Sequence variants of a minibinder against a fimbrial-type adhesion protein

The target was a fimbrial-type adhesion domain-containing protein from Pseudomonadota.

Target sequence: MKRTLIALAMGLSSTAAFANTGKIYFQGTITPGGTCPIELVEPGTGGAILPRVVVGSYHPSYFDTIGKQTRHIPFALRVTPGNGCTINPGEEGYVTFTALYGPEGTNLYSLRPAGARGLALAIQDKSLTNLAPEQESAAYALDDTKPTDMLFYAMYQSTAATVTEGDAASEVTFLVDIK

Starting sequence of the 94-residue minibinder: MEKYKIKAKIVDKDDEFDPDDDDWEEIYSVEDIKKVAEKAKDDKEKYISFIVRAENGNEYTYLLMLASSTFIFLEDIFDGLKSLGERKVKKLEQ

Folding the sequences together gives this model.
């Protein structure tokens, strides 16, 4: 039996409360063709649905200049036509991300509080340019009969001369607009 | 006008990054990316690492992708890397 715990804030590791609580991300699209399910996946044919994107672990000394980015980690948002989802020929997907912990600077996503400092999450679309919170992505051509993986990249980016150790987790939501 | 280089190689997920390794292959086309990725097309544990640098610049950008996944994104990857390289060259022209 787990001990009675007054301090459950031990970073992001899930020493979760006895009641099986968790976070739920709500996502979807509103289109004339109906509702299209969007899955977060490892990019590529047969890529697994991902519960999260793992950006990696880095030593603070890696961030030796302000604005330094880590390795770009690909992820995809998969749009699957059929089963109530209609995609017309020539339609494109556009993605907007929302920073759950707020924006950082002009185009970054803040990390969960009480973790690493001087660091933020960056997201790039296929153009390999930082996509700001609330900024609409580049256009992704969609297939009207087969799944399409819209390729994105996640990385950390330093925002201060000194990055402190700690958890580097962030949470974002996305909206896919098909038009 | 300064130009840029795009390079790629097959790596393991946890390999240390070294931009000066002697086994980077130069990328000039989608076909070049395809050739590198084909070296590991049957190995789901191999990755392809890309690096982009302006010829006379000190700044690198690199990204990591499953080698088997690159085949469905070849044009997007190449177009993005070219655009990034061109932006790095412009940054040096300031």
């Amino acid at each position: 039996m787990k001990r009675t715990l007054i301090a459950l804030a031990m970073g992001l590791s899930s020493t979760a409360a006895f009641a099986n609580t968790g976070k739920i991300y709500f996502q979807g699209t509103i289109t004339p063709g109906g509702t299209c399910p969007i899955e977060l996946v490892e990019p590529g044919t047969g890529g697994a649905i991902l519960p999260r994107v793992v950006v990696g672990s880095y030593h603070p000394s890696y961030f030796d200049t302000i604005g330094k980015q880590t390795r770009h980690i690909p992820f995809a948002l998969r749009v699957t036509p059929g089963n109530g989802c209609t995609i017309n020929p020539g339609e494109e997907g556009y993605v907007t991300f929302t920073a759950l912990y707020g924006p950082e600077g002009t185009n970054l996503y803040s990390l969960r509080p009480a973790g690493a400092r001087g660091l933020a999450l960056a997201i790039q679309d296929k153009s390999l340019t930082n996509l700001a919170p609330e900024q609409e992505s580049a256009a992704y051509a969609l297939d009207d009969t087969k799944p399409t993986d819209m390729l994105f990249y996640a990385m950390y980016q330093s925002t201060a001369a000194t990055v402190t150790e700690g958890d580097a987790a962030s949470e974002v939501t996305f909206l896919v607009d098909i038009k | 006008m300064e130009k840029y280089k795009i390079k790629a190689k097959i790596v393991d997920k946890d390999d240390e990054f070294d931009p000066d390794d002697d086994d980077w292959e130069e990328i000039y086309s989608v076909e070049d990316i395809k050739k590198v990725a084909e070296k590991a097309k049957d190995d789901k544990e191999k990755y392809i690492s890309f690096i982009v640098r302006a010829e006379n610049g000190n700044e690198y950008t690199y990204l990591l992708m499953l080698a088997s996944s690159t085949f469905i994104f070849l044009e997007d990857i190449f177009d993005g890397l070219k655009s990034l390289g061109e932006r790095k060259v412009k940054k040096l022209e300031q």

None of these binders was made or assayed, and all structures and effects on binding are computed predictions.

Mutant 1. Predicted binding by the K13Q mutant fell far behind that of the parent sequence (the best design so far, here the starting one). In a binder loop, K13 had formed a hydrogen bond through its backbone to target R71. The mutant could not be placed reliably on the target, a loss that the old contact did not explain, since glutamine has the same backbone.

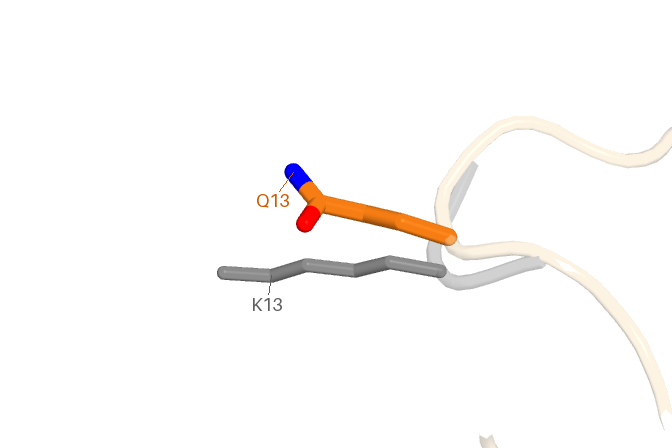
The K13Q replacement laid onto the parent's pose, with the old side chain in gray and the new one in orange; target residues, blue in the other close-ups, are too distant to appear. Dashes in these pictures mark polar contacts in a single prediction; the text follows the consensus of the predictions, so the two can differ.

Mutant 2. The replacement T61Y sharply lowered predicted affinity. T61, on the binder's third strand, had rested against target H72, and with tyrosine there no dependable complex was obtained. The aromatic ring may have been too bulky for a site that accommodated a compact, strand-favoring threonine.

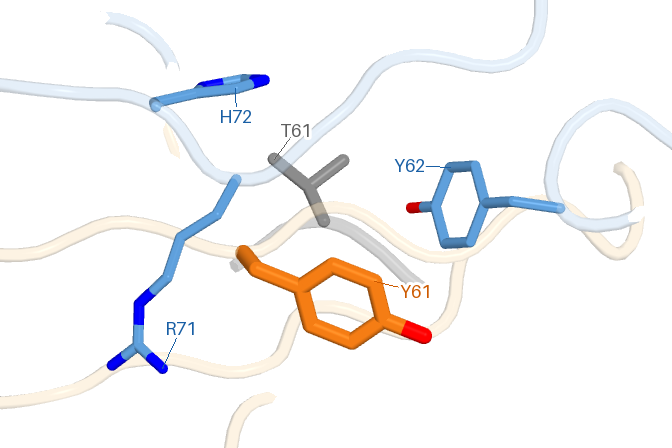
The T61Y replacement with target Y62, R71 and H72.

Mutant 3. Under L63H and R87W together, modelled binding was severely impaired. L63, on the third strand, had packed against target H72, L128 and Y153. R87, on the binder's second helix, had hydrogen-bonded to target T129 and to the backbone of S127 and L128. The mutant had no clear binding mode. A polar ring in a largely hydrophobic patch or the loss of arginine's hydrogen bonds could each have been responsible.

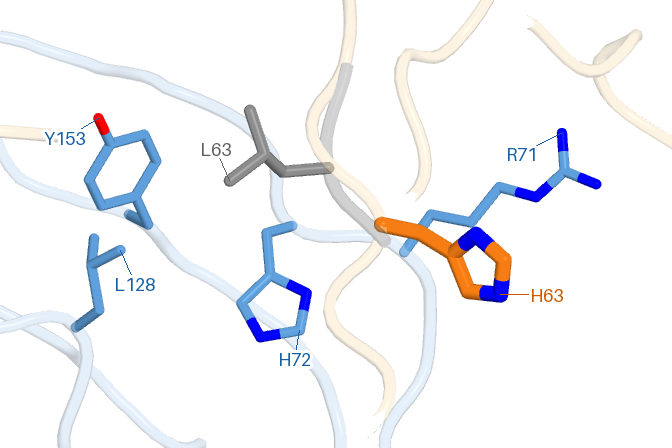
The L63H replacement with target R71, H72, L128 and Y153.

Mutant 4. Given G80W, binding was expected to be greatly diminished. G80, on the second helix, had only grazed target K126, S127 and L128, and the mutant's position on the target was uncertain. The absence of a side chain probably let the helix approach this target loop, leaving no room for an indole ring.

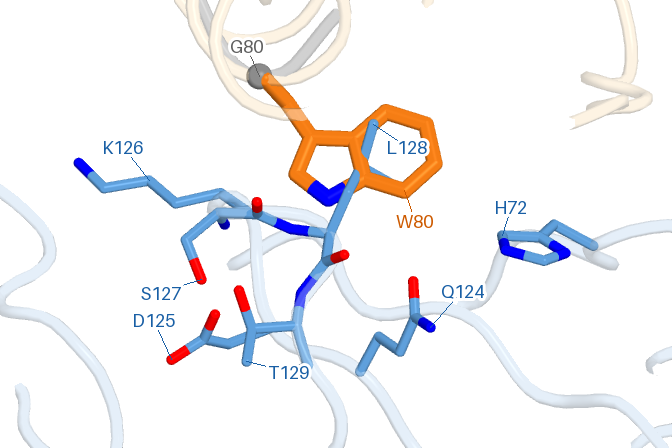
The G80W replacement laid onto the parent's pose, with target H72 and Q124 through T129.

Mutant 5. When L63A was evaluated, the result was a much looser predicted binder than the parent sequence. No credible complex emerged, presumably because alanine was too short to fill the space that leucine had occupied among target H72, L128 and Y153. A need for hydrophobic bulk here would also fit mutant 3, so the separate effect of R87W remained unknown.

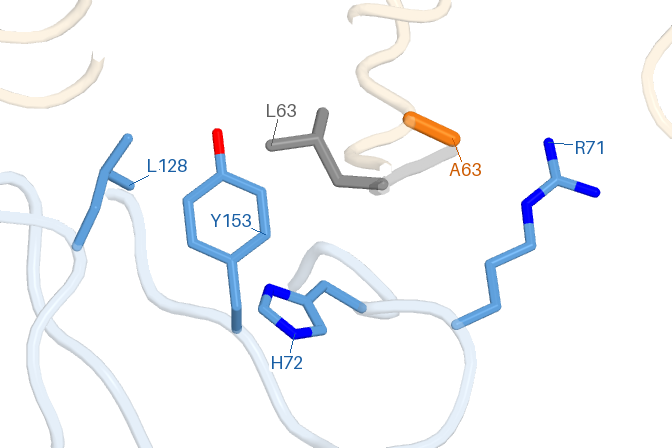
The L63A replacement with target R71, H72, L128 and Y153.

Mutant 6. Computed binding by the mutant carrying D15N and L64R resembled that of the parent sequence, which was retained. Binder loop residue 15 made only marginal contact with target R71 in either form. On the third strand, L64 had packed against R71 and shared a backbone hydrogen bond with target H72. Arginine lost that bond and brought a like charge near R71, but it kept the packing, which may have been enough.

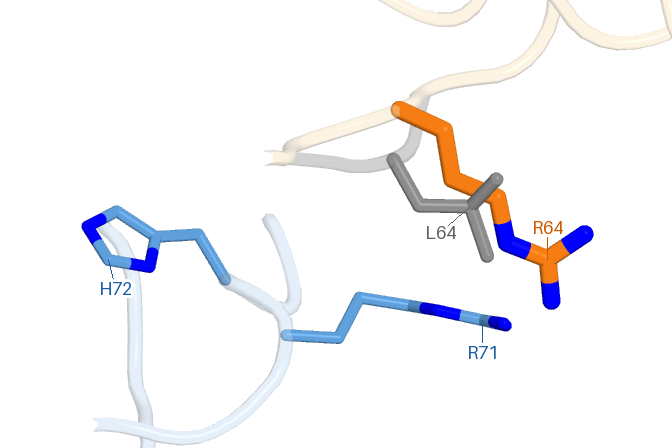
The L64R replacement with target R71 and H72.

Mutant 7. The effect of Y62E was a large rise in predicted affinity. On the third strand, the binder's tyrosine had lain against target R71 while its backbone paired with that of target H72. Glutamate preserved both interactions and added a salt bridge to R71. The gain probably came from placing a negative charge beside this arginine, with the strand pairing holding it in position. This mutant became the parent sequence.

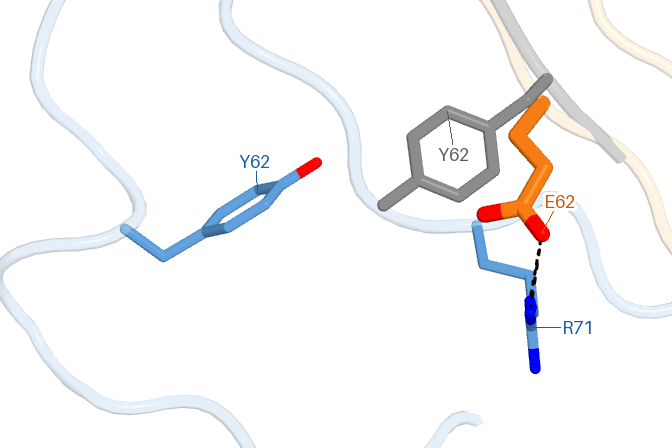
The binder's Y62E replacement with R71 and the target's own Y62.

Mutant 8. With T61W and L66Y, modelled binding to the target was impaired. Tryptophan gave up the threonine's packing against target H72 and only brushed target Q69. Farther along the strand, L66 had scarcely reached target E42 in this parent, whereas tyrosine packed against E42, P43 and P74. Binder E62 also gained a backbone hydrogen bond to H72, and binder M65 gained packing against target Y153. The added contacts did not rescue the pair. As in mutant 2, a large ring at position 61 was a plausible cause, although neither replacement was examined alone.

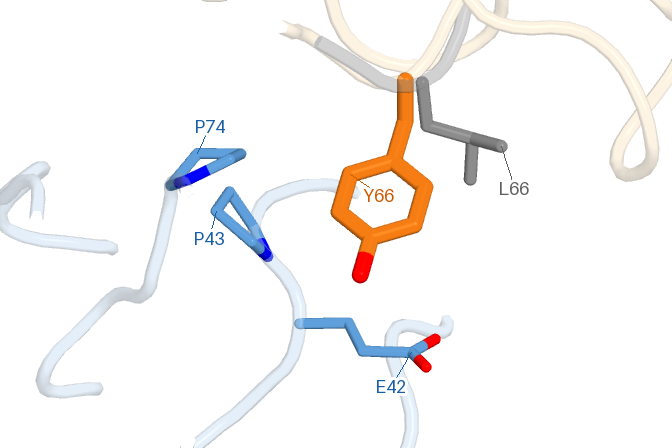
The L66Y replacement with target E42, P43 and P74.

Mutant 9. Given D15E and F17V, binding was expected to improve. Both binder loop residues had been at the fringe of target R71. V17 remained so, but E15 now hydrogen-bonded to R71 through its backbone, and binder I72 gained packing against target T45. A small adjustment of the loop may have helped, but the benefit could not be assigned to either replacement. Both were carried forward.

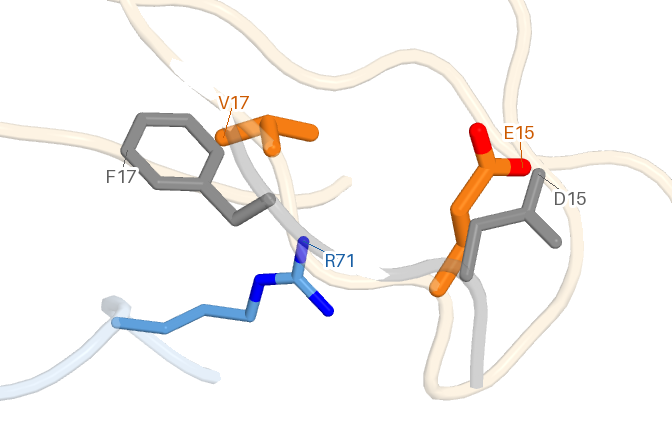
The D15E and F17V replacements with target R71.

Mutant 10. Evaluation of I72E gave a binder predicted to be tighter than the parent sequence. On the second helix, isoleucine had packed against target loop residues G44 and T45. Glutamate maintained that packing and added hydrogen bonds to both the backbone and the side chain of T45. The loop's polar groups apparently suited a carboxylate better than a purely hydrocarbon side chain. I72E joined the parent sequence.

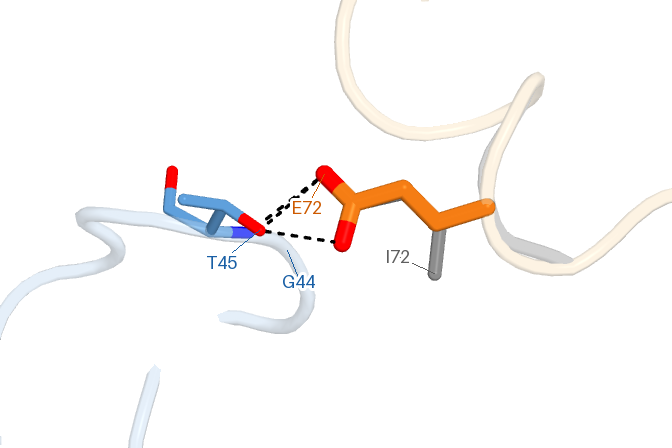
The I72E replacement with target G44 and T45.

Mutant 11. Predicted binding by the D14Q mutant was close to that of the parent sequence, and the replacement was not kept. This binder loop residue lay barely within reach of target R71 before and after, which suggested that its negative charge contributed little.

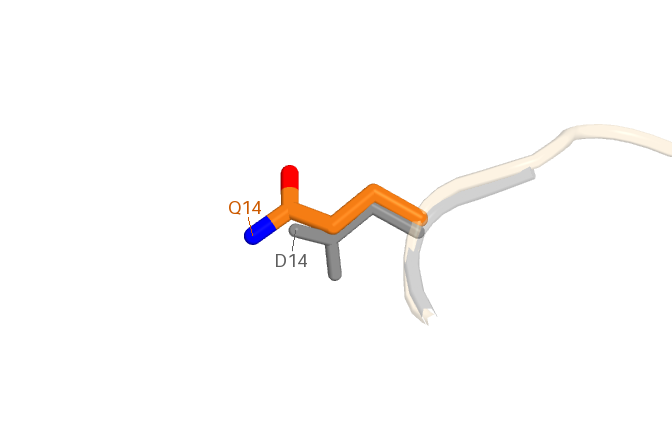
The D14Q replacement, with no target residue near enough to be drawn.

Mutant 12. Introducing E62G lowered computed affinity. Glycine retained the backbone pairing with target H72 but lost both the packing and the salt bridge with target R71. Elsewhere, binder V17 gained packing against R71, while binder K13 lost its backbone hydrogen bond to that arginine and binder D76 lost its salt bridge with target K126. Strand pairing alone seemed unable to substitute for the glutamate side chain, and E62 was kept.

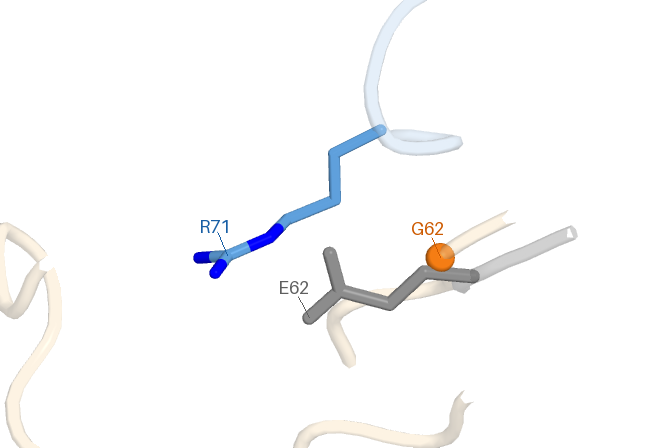
The E62G replacement with target R71.

Mutant 13. Under L66P and F73I, predicted binding was weakened. F73, on the second helix, had packed against target P43, G44, D149 and L151, whereas isoleucine only skimmed the last three. P66 made closer contact with target E42 than leucine had, and binder T70 gained packing against target T45. However, binder S69 lost its hydrogen bond to the P43 backbone, and binder E72 lost its packing against G44 and its bond to the T45 backbone. Either the missing ring or the proline's constraint on the strand could have shifted the helix. Neither replacement was retained.

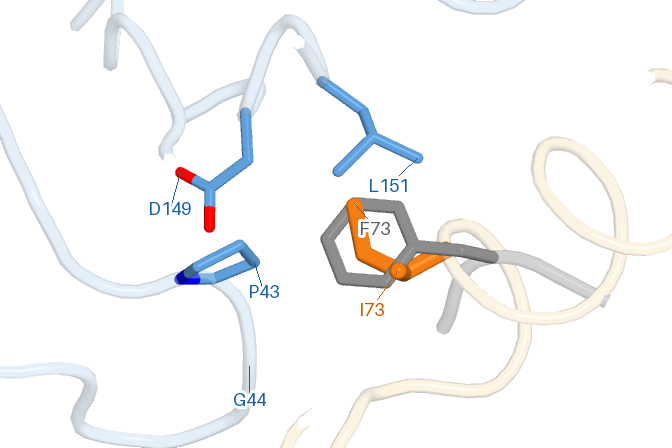
The F73I replacement with target P43, G44, D149 and L151.

Mutant 14. Given L64P and L84A, binding was expected to be essentially unaltered, and the parent sequence stood. Proline, which has no amide hydrogen, lost the backbone bond to target H72, but it still packed against target R71 and also reached P74. Binder K13 lost its backbone bond to R71. On the second helix, A84 met target L128 as leucine had. As in mutant 6, the backbone bond at position 64 appeared dispensable while packing persisted.

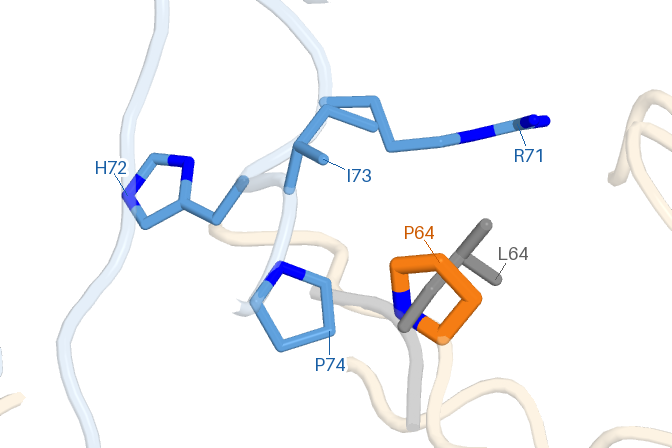
The L64P replacement with target R71, H72, I73 and P74.

Mutant 15. When D14N was evaluated, the binder was predicted to be about as tight as the parent sequence, which was left unchanged. Asparagine, like aspartate, made only glancing contact with target R71. Together with D14Q, this suggested that the loop did not need a charge at this position.

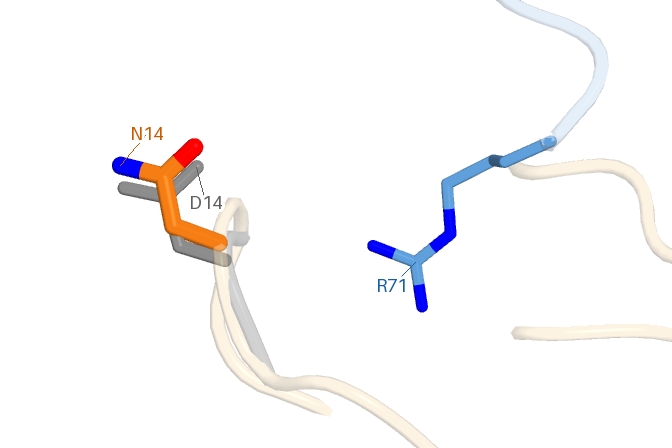
The D14N replacement with target R71.

Mutant 16. Modelled binding by the L64G mutant trailed that of the parent sequence by a wide margin. Leucine had supplied packing against target R71 and a backbone bond to H72, and glycine yielded no trustworthy arrangement of the two chains. Arginine and proline, each tolerated within a double mutant, had both kept the packing. Glycine therefore probably removed a necessary side-chain contact, made the strand too flexible, or both.

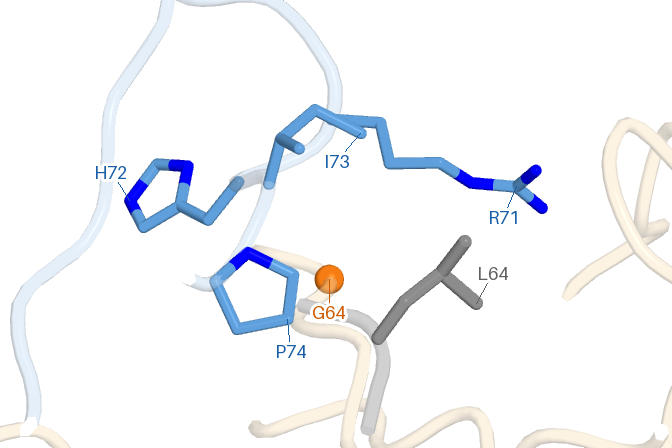
The L64G replacement laid onto the parent's pose, with target R71, H72, I73 and P74.

Mutant 17. The replacement E62V greatly reduced predicted affinity. Valine kept the backbone pairing with target H72, but its short, uncharged side chain neither packed against target R71 nor formed a salt bridge with it. This again pointed to the value of glutamate, although these contacts did not explain why valine cost more than glycine.

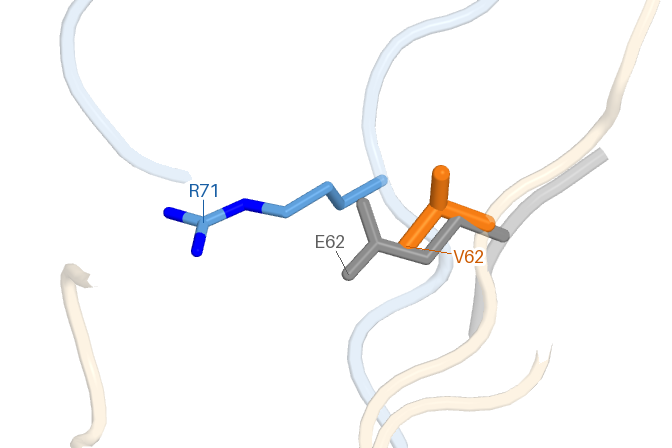
The E62V replacement with target R71.

The best design overall was mutant 10, which carried D15E, F17V, Y62E and I72E. Its interface was modelled with confidence, and its predicted binding far surpassed that of the starting design.

Final sequence: MEKYKIKAKIVDKDEEVDPDDDDWEEIYSVEDIKKVAEKAKDDKEKYISFIVRAENGNEYTELLMLASSTFEFLEDIFDGLKSLGERKVKKLEQ

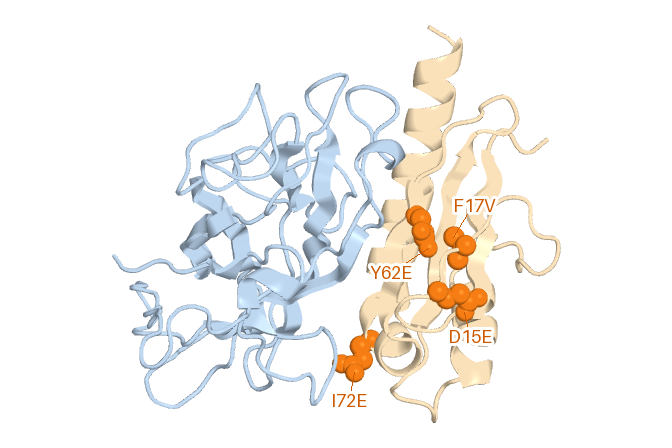
The final complex, with the target in pale blue, the binder in pale orange and the side chains that differ from the start as orange spheres.

The predictions favored a binder whose third strand paired with the target backbone at H72 and presented a glutamate at position 62 to target R71. Along that strand, they favored a compact threonine at 61, a hydrophobic leucine at 63 against target H72, L128 and Y153, and a side chain at 64 able to pack against R71. In the binder loop near R71, they favored keeping K13 and combining E15 with V17, while position 14 tolerated neutral amides.

On the second helix, the predictions favored glutamate at 72 for hydrogen bonding to target T45, and glycine over tryptophan at 80. The aromatic F73 and the hydrogen-bonding R87 seemed worth keeping, although each was replaced only in a double mutant. Binder M65, S69, D76 and L81 also contacted the target but were never varied. The changes to avoid, on these predictions, were large rings at binder positions 61 and 80, a small or polar residue at 63, glycine at 64, glutamine at 13 and loss of the carboxylate at 62.